Two leucines sit side by side in a loop, and a strip of greasy helix lies close to them. That pair is the most distinctive feature of this site, and most of a binder's work here is to cover it. The target is the small ribosomal subunit protein eS24 from Candidatus Bathyarchaeota, and the binder is a nanobody. Every structure and every outcome below is computed by a prediction model, and none has been tested in the laboratory.

Target, eS24: MEIKFVSVKKNPLLNRKEVDFLIEQYSTKTPSRLEVKRKIAAEMKSSEETVFVKKMKTLTGSNITVGIANIYETSKIAELIEPEHIKKRNLKKEKKEEEAKK
Starting nanobody: QVQLVEYGGGSVQAGGYLRLSCVASGSTGRLAAMGWYRQAPGKERELVASIIGDDPIYYADSVKGRFTISRDNAKNTVYLQMNSLKPEDTAVYYCAALLHYDDSNPYWGQGTQVTVSS

Computed backbone of the complex, before any changes:
Amino acid sequence: MEIKFVSVKKNPLLNRKEVDFLIEQYSTKTPSRLEVKRKIAAEMKSSEETVFVKKMKTLTGSNITVGIANIYETSKIAELIEPEHIKKRNLKKEKKEEEAKK
Amino acid sequence: QVQLVEYGGGSVQAGGYLRLSCVASGSTGRLAAMGWYRQAPGKERELVASIIGDDPIYYADSVKGRFTISRDNAKNTVYLQMNSLKPEDTAVYYCAALLHYDDSNPYWGQGTQVTVSS
């Protein structure tokens, strides 16, 4: 997948970056939030634990997904700011053996 | 809508201390974040410290261990305790606040002068 950052804004008082992103994906299904978190973290040279995807939507009839994310300096700051429903959707769940492995 | 007024500026000798306060008034509710910036002559305004609720979340490297930000949420007041002051700390200090976690543009106070003589 290829990611483009449409807008990157700093919010110094909250010690975070606020991004609007666009993903182009040529032949596969809609990317998962985890894949998107990983890609944003890699491109922004941040940790996955400090990246929170707030919203994503795949445009109908295309391989384009748009969305917004917050990138924090530490996960502690994110815990203070991000709503619980966003934190739940963005949890890196490394389930033990139960979820089977590949 | 929100007005911020800084108090406690003044002149001190190097090694001294000052305590700044900033009172928020108007249609404030519970402010999401508050902080202190400073601007020395000929320099850009820089963030010194910020706080969310009772939790400080940022200090500039130049002030770590010397400055402490704190907040009285009941009074919508933020404080900056400035210890071991240096001439390099001379600046106009500005209070800033965000009403909401979705806001990117803070409200600003008018500033208070801090002058540290060697």

Residues are numbered sequentially along each chain, not by an antibody scheme. On the target, the leucines are Leu13 and Leu14, and the helix offers Ile77, Leu80 and Ile81. Polar partners sit nearby: Asn11, Asn15, Arg16 and Glu18. The nanobody reaches them mainly with CDR2 (around residues 50 to 58) and CDR3 (around 96 to 106). Each candidate changes the parent sequence, which is the best design so far.

## Candidate 1: I57T, Y58I, S104D

In the parent sequence, the binder's Ile57 in CDR2 packs against the target's Leu14 and Ile77, while its neighbor Tyr58 only grazes Asn15. In CDR3, Ser104 hydrogen-bonds to the target's Glu18.

Bearing the I57T, Y58I and S104D substitutions, the binder is predicted to bind the target less strongly, so the parent stays. Thr57 finds no lasting contact, although Ile58 now packs on Asn15 and Ile77. Asp103 also loses its backbone hydrogen bond to Asn11. A likely contributor is Asp104, whose negative charge sits close to that of Glu18.

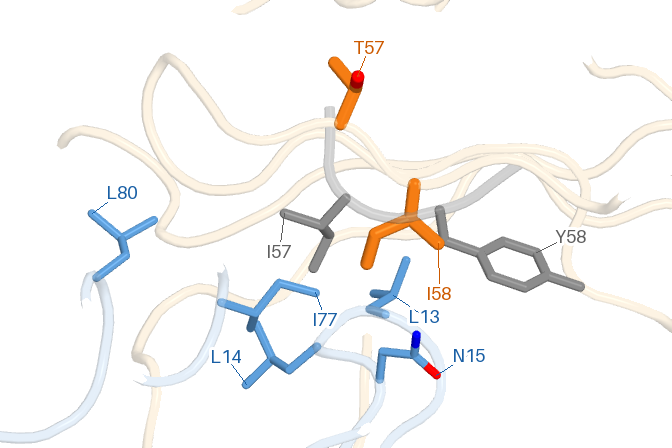
The I57T and Y58I substitutions up close, with the old side chains in gray, the new ones in orange and target residues including Leu14, Asn15 and Ile77 in blue. Each close-up shows one of several predicted models, with close polar atoms joined by dashes; the description keeps to bonds found in a majority of the models.

## Candidate 2: D103N, P106T

Both substitutions fall in CDR3. Asp103 uses its backbone, not its side chain, to hydrogen-bond to the target's Asn11. Pro106 has no steady contact.

This variant is expected to associate with the target less readily than the parent sequence, which is kept. Asn103 no longer holds Asn11, Thr106 gains only a light touch on Leu13, and Ser104 loses its hydrogen bond to Glu18. The loss of two polar links probably matters, but the contacts don't show why a side-chain change at 103 should break a backbone bond.

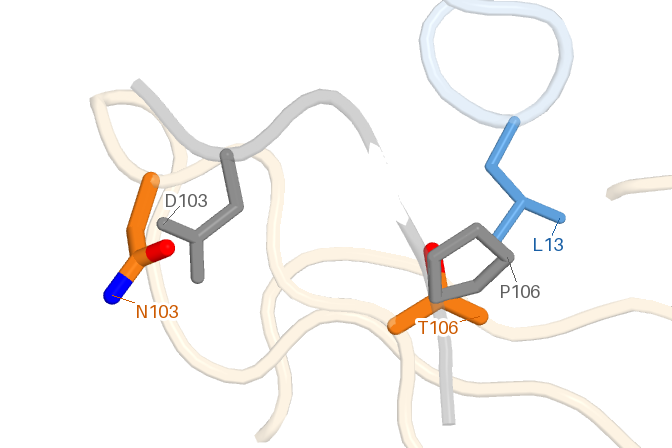
A close-up of the D103N and P106T substitutions beside the target's Leu13.

## Candidate 3: S50R, A96I

Ser50 in CDR2 packs on the target's Leu13 and hydrogen-bonds to that residue's backbone. Ala96, at the start of CDR3, packs on the same leucine.

The predicted effect on affinity is detrimental, and the parent sequence stands. Both new residues keep the contacts of the old ones, with Arg50 still bonded to the backbone of Leu13. The losses come next door, where Ile57 and Tyr101 no longer pack on Leu14. The pair adds a good deal of bulk, which may push these neighbors away, though the two substitutions can't be separated.

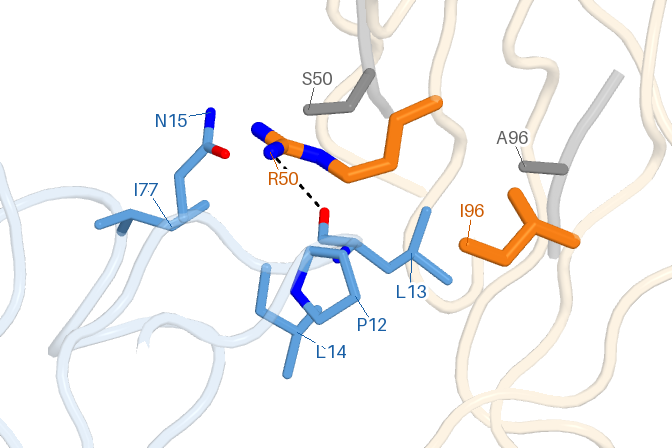
A close-up of the S50R and A96I substitutions, with target residues including Leu13, Leu14 and Asn15.

## Candidate 4: A96I, D103Y

A96I appears again, now with a different partner. Ala96 packs on the target's Leu13, and Asp103 makes its backbone hydrogen bond to Asn11.

Built from the parent sequence, this variant is by prediction much the weaker binder, and it is not carried forward. The model settles on no reliable way for it to sit on the target, so its new contacts can't be read. Both replacements are larger than the originals, and the interface may lack room for them.

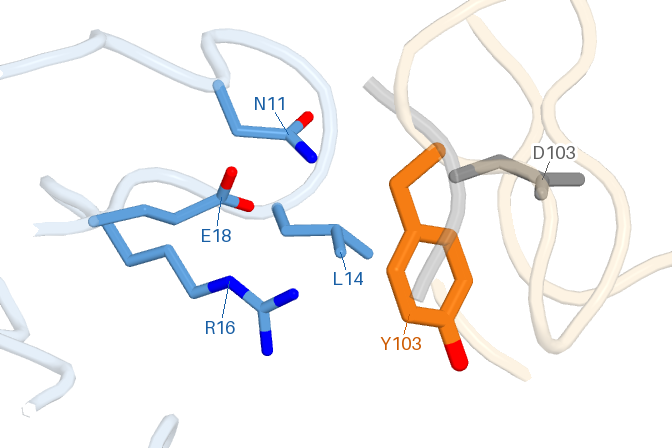
The D103Y variant laid onto the earlier design's pose, near the target's Asn11, Leu14, Arg16 and Glu18.

## Candidate 5: L98F, Y101E, D103E

Three CDR3 residues change at once. Leu98 packs on the target's Leu13 and Leu14. Tyr101 packs on Leu14 and Ile81, and its backbone hydrogen-bonds to Arg16. Asp103 holds Asn11 through its backbone.

With L98F, Y101E and D103E in place, the binder is predicted to bind far less strongly, and the parent sequence remains. No dependable pose emerges. One plausible factor is Glu101, which would put a charged side chain where an aromatic one had covered greasy Leu14 and Ile81.

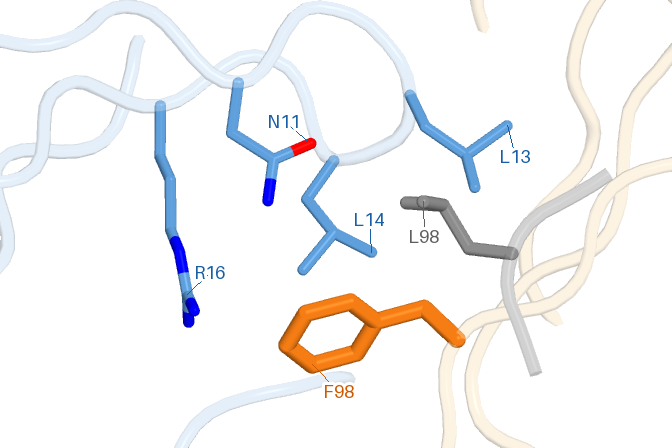
A close-up of the L98F substitution, with the target's Asn11, Leu13, Leu14 and Arg16.

## Candidate 6: D102W, D103W

Two neighboring aspartates in CDR3 become tryptophans. Asp102 merely brushes the target's Arg16, while Asp103 bonds to Asn11 through its backbone.

The variant is expected to associate with the target far less readily than the parent sequence, which is retained. The predicted placement is too uncertain to yield contacts. Two large aromatic side chains in place of two small ones may be more than this part of the loop can fit.

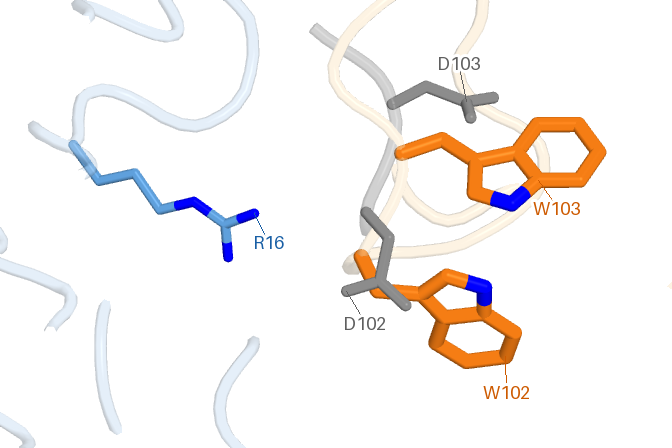
A close-up of the D102W and D103W substitutions near the target's Arg16.

## Candidate 7: A97P, L98I

Ala97 lightly touches the target's Leu13. Leu98, beside it in CDR3, packs firmly on both Leu13 and Leu14.

The predicted effect on affinity is strongly detrimental, and the parent sequence stays in place. Again there is no trustworthy pose to examine. Isoleucine is as greasy as leucine and the same size, so the contacts alone don't explain such a large drop, and A97P may be involved as well.

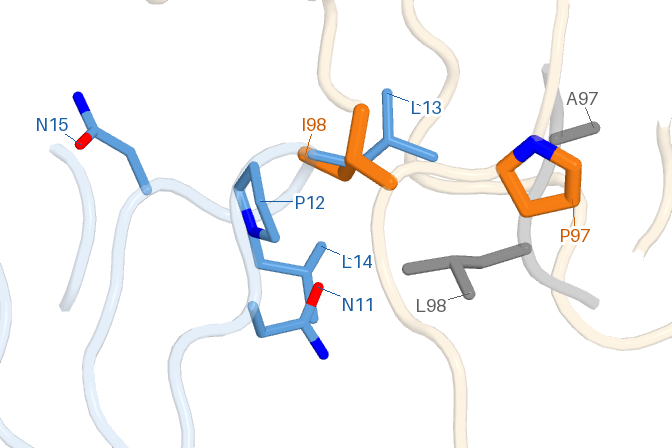
The A97P and L98I variant laid onto the earlier design's pose, with target residues including Leu13 and Leu14.

## Candidate 8: S50H, Y58P

Position 50 changes again, this time to histidine. Ser50 packs on the target's Leu13 and bonds to its backbone, and Tyr58 just grazes Asn15.

Built from the parent sequence, this variant is predicted to be the stronger binder, so it becomes the new parent. His50 keeps both of serine's contacts with Leu13 and adds a hydrogen bond to Asn15, a link that arginine did not make here. Pro58 has no steady contact, and Ile57 lets go of Leu14. The extra polar link is a reasonable explanation, but the contribution of Y58P is unknown.

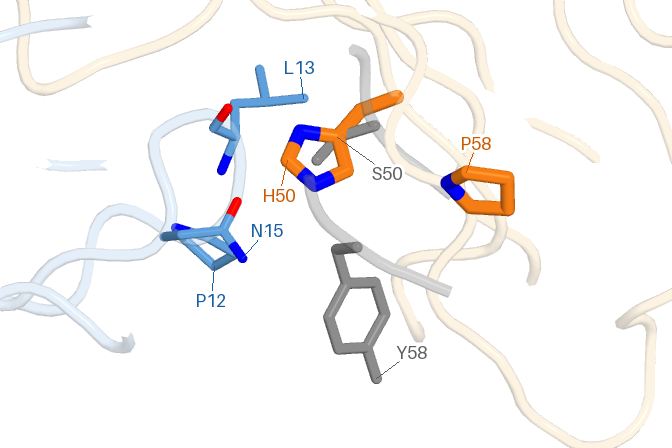
A close-up of the S50H and Y58P substitutions, with the target's Pro12, Leu13 and Asn15.

## Candidate 9: P56I, D102Y

Pro56 in CDR2 has no steady contact with the target. Asp102 in CDR3 only brushes Arg16.

Bearing P56I and D102Y, the binder is predicted to bind the target more strongly, and it becomes the parent sequence. Ile56 now packs on Lys76, Ile77 and Leu80 along the target's helix, while Tyr102 touches Arg16 as lightly as the aspartate did. The new contacts point to Ile56, a greasy side chain meeting a largely greasy surface, though the two substitutions were not tested apart.

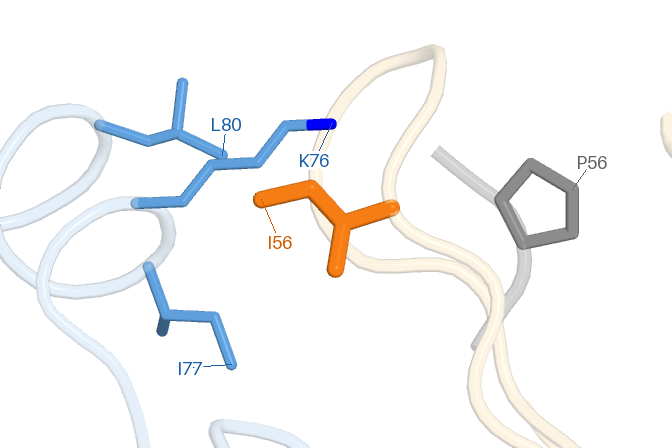
A close-up of the P56I substitution, with the old binder laid onto the new pose and the target's Lys76, Ile77 and Leu80 shown.

## Candidate 10: G35K, I52Y, D103Q

Gly35, in CDR1, lightly touches the target's Leu13. Ile52 in CDR2 is far busier, packing on Leu13, Leu14, Asn15, Ile77 and Ile81. Asp103 keeps its backbone bond to Asn11.

This variant is expected to associate with the target far less readily than the parent sequence, which is kept. The model can't place it with any assurance. Tyrosine is larger and more polar than isoleucine, so it may suit the greasy surroundings of position 52 poorly, but any of the three substitutions could be responsible.

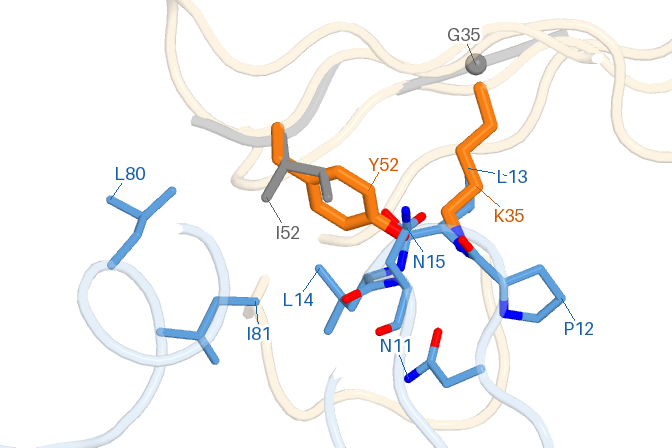
The G35K and I52Y variant laid onto the earlier design's pose, with target residues including Leu13, Leu14, Leu80 and Ile81.

## Candidate 11: G35I, Y102K

Gly35 changes once more, now to a greasy residue. It touches the target's Leu13 lightly, and Tyr102 does the same to Arg16.

The predicted effect on affinity is severely detrimental, leaving the parent sequence unchanged. No firm pose is available. Lys102 would bring a positive charge toward Arg16, which is also positive, and that may contribute. The share owed to G35I can't be told apart.

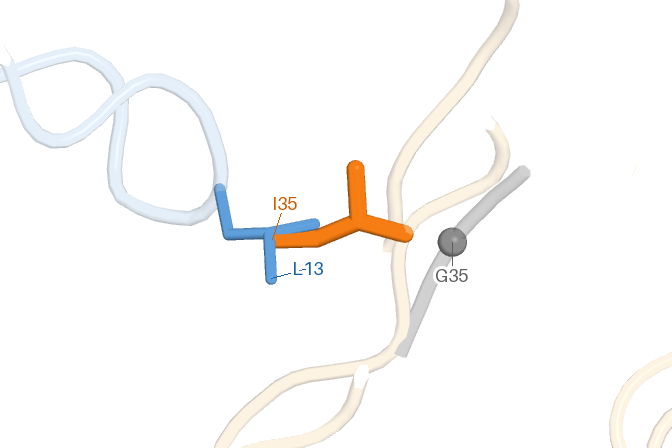
The G35I variant laid onto the earlier design's pose, beside the target's Leu13.

## Candidate 12: R30P, D55S, I57T

None of these three residues has a steady contact in the parent sequence: Arg30 in CDR1, and Asp55 and Ile57 in CDR2. Ile57 lost its last one when S50H and Y58P came in.

Built from the parent sequence, this variant is predicted to be the stronger binder, and it takes over as parent. Ser55 lightly touches the target's Leu80, while Pro30 and Thr57 remain without contacts. Elsewhere, His50 gains a hydrogen bond to the backbone of Pro12, and Ile52 gives up its packing on Leu13. The added bond may help, but the contacts don't reveal which substitution brings it about.

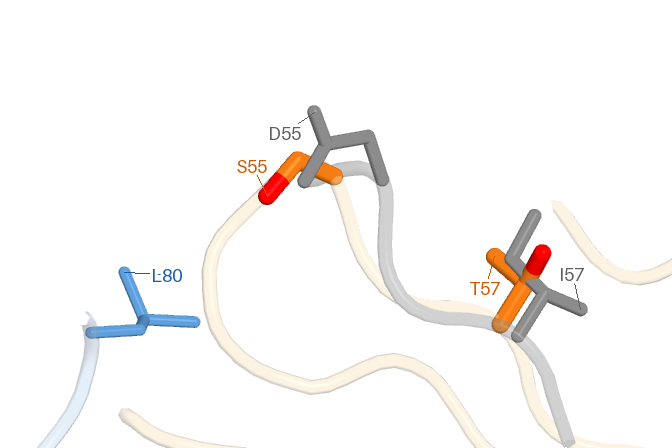
A close-up of the D55S and I57T substitutions near the target's Leu80.

## Candidate 13: G35S, Y102F

These are modest changes in size. Gly35 gains a small polar side chain, and Tyr102 loses only its hydroxyl group. Gly35 grazes the target's Leu13, and Tyr102 grazes Arg16.

Bearing G35S and Y102F, the binder is predicted to bind far less strongly, so the parent sequence holds. Its pose is too doubtful to interpret. With such light contacts at both positions beforehand, the interface doesn't explain the size of the drop.

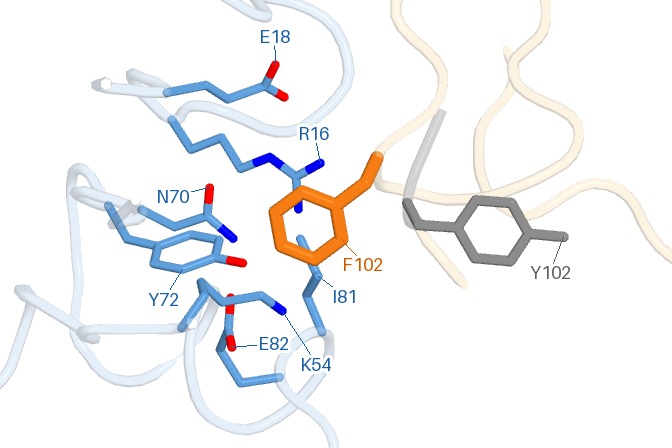
The Y102F variant laid onto the earlier design's pose, with target residues including Arg16, Glu18 and Ile81.

## Candidate 14: P58N, S104D

S104D returns with a new partner. Ser104 hydrogen-bonds to the target's Glu18, and Pro58 brushes Asn15.

The variant is expected to associate with the target far less readily than the parent sequence, which stays. The model commits to no arrangement of the two chains. As in the first candidate, an aspartate at 104 would set one negative charge near another, a plausible reason for the loss, although P58N may also play a part.

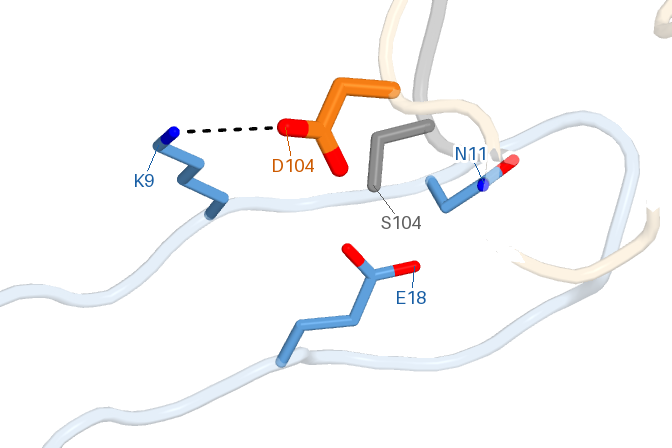
A close-up of the S104D substitution, with the target's Lys9, Asn11 and Glu18.

## Candidate 15: S55K, P58V

Both substitutions lie in CDR2, where contacts are slight. Ser55 touches the target's Leu80, and Pro58 touches Asn15.

No effect on affinity is expected, and the parent sequence is kept. Lys55 and Val58 touch the same residues just as lightly. With the contacts essentially unchanged, an unchanged predicted strength is easy to accept.

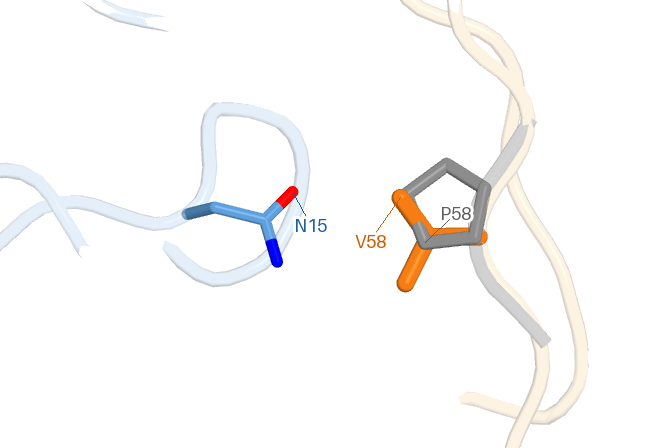
A close-up of the P58V substitution beside the target's Asn15.

## Candidate 16: G53P, L98V, Y101L

Gly53 in CDR2 lightly touches the target's Leu80. Leu98 packs on Leu13 and Leu14. Tyr101 packs on Leu14 and Ile81, with its backbone bonded to Arg16.

Built from the parent sequence, this variant is by prediction much the weaker binder, and it is set aside. No contacts can be read with confidence. Leu101 stays greasy but lacks tyrosine's aromatic ring, as Glu101 did earlier, so the ring may matter here. The other two substitutions cloud that reading.

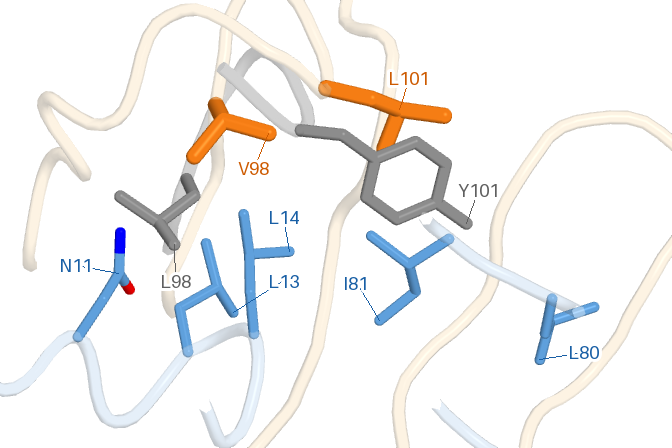
A close-up of the L98V and Y101L substitutions, with target residues including Leu13, Leu14 and Ile81.

## Candidate 17: I52S, I56T

Two isoleucines in CDR2 become small polar residues. Ile52 packs on the target's Leu14, Ile77, Leu80 and Ile81, and Ile56 packs on Lys76, Ile77 and Leu80.

With I52S and I56T, the binder is predicted to bind far less strongly, and the parent sequence remains. There is no settled pose. The likely reason is the loss of greasy surface facing the target's helix, though how the loss divides between the two positions is unknown.

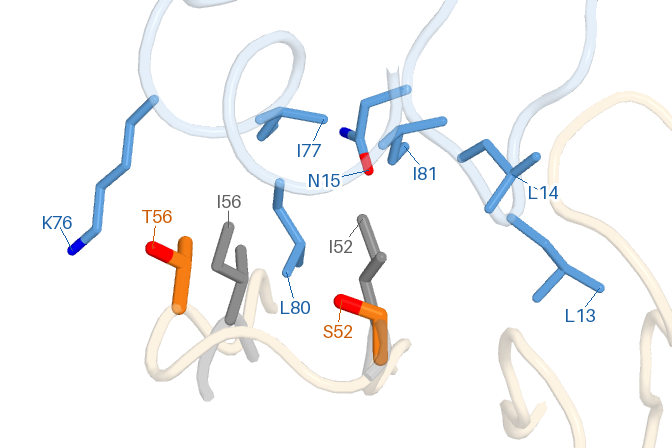
The I52S and I56T variant laid onto the earlier design's pose, with target residues including Leu14, Ile77, Leu80 and Ile81.

## Candidate 18: A33G, G35D

Ala33 and Gly35 sit in CDR1. Ala33 lightly touches the target's Leu13 and Leu14, and Gly35 touches Leu13.

The variant is expected to associate with the target far less readily than the parent sequence, which is retained. Its position on the target can't be resolved. Asp35 would add both size and a negative charge near greasy Leu13, which may be unfavorable, but A33G is a possible cause too.

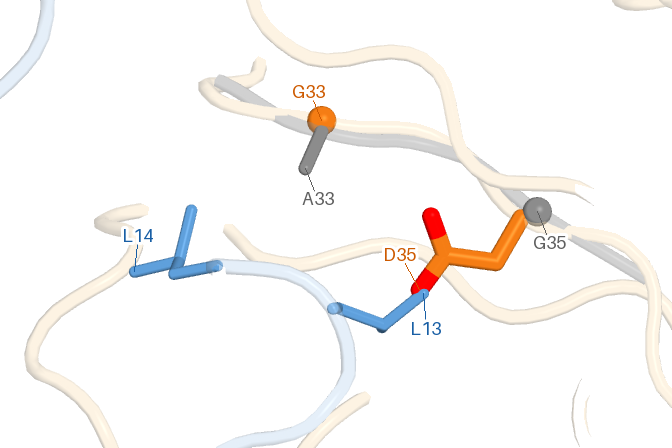
The A33G and G35D variant laid onto the earlier design's pose, with the target's Leu13 and Leu14.

## The best design and what this target wants

The best design is candidate 12, which carries R30P, S50H, D55S, P56I, I57T, Y58P and D102Y relative to the start. It is predicted to bind far more strongly than the starting nanobody, and its modelled interface is a confident one.

Final nanobody: QVQLVEYGGGSVQAGGYLRLSCVASGSTGPLAAMGWYRQAPGKERELVAHIIGDSITPYADSVKGRFTISRDNAKNTVYLQMNSLKPEDTAVYYCAALLHYYDSNPYWGQGTQVTVSS

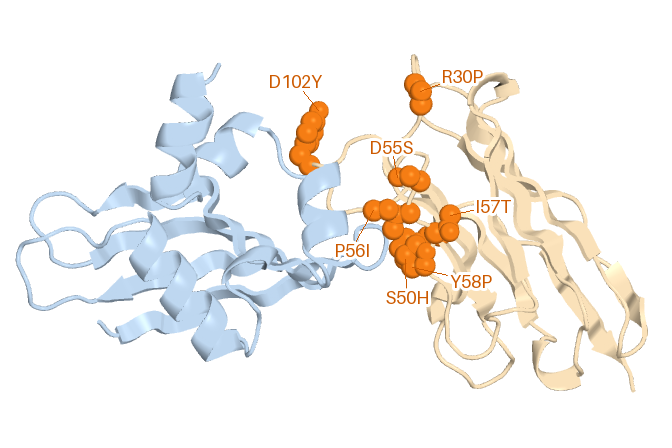
The whole final complex, with the target in pale blue, the binder in pale orange and the side chains that differ from the start as orange spheres.

The predictions favor a greasy core with polar links around it. Most substitutions were tested in groups, so these lessons are tendencies.

In CDR2, positions 52 and 56 favor isoleucine, which covers the target's Ile77 and Leu80. Small polar residues at both, or tyrosine at 52, appear only in much weaker candidates. Position 50 favors a side chain that can both pack on Leu13 and form hydrogen bonds. In the final model, histidine bonds to Asn15 and to the backbone of Pro12.

In CDR3, Leu98 covers Leu13 and Leu14, and phenylalanine, isoleucine and valine all appear in much weaker designs. Tyr101 is best left as an aromatic residue over Leu14 and Ile81. Asp103 is also best kept: five different replacements all accompany losses, even though its bond to Asn11 comes from the backbone. Ser104 suits Glu18, and aspartate there is best avoided.

Gly35 makes little contact, yet lysine, isoleucine, serine and aspartate all accompany large losses, so the predictions favor leaving it alone. Extra bulk at Ala96 also looks risky.

The edge of CDR2 is more forgiving. Position 55 accepts serine or lysine, and position 58 accepts proline or valine. Threonine at 57 appears in both a weaker and a stronger candidate, so its effect depends on its surroundings or its companions. Position 102 is less clear: tyrosine arrives with a gain, while tryptophan, lysine and phenylalanine appear only alongside losses.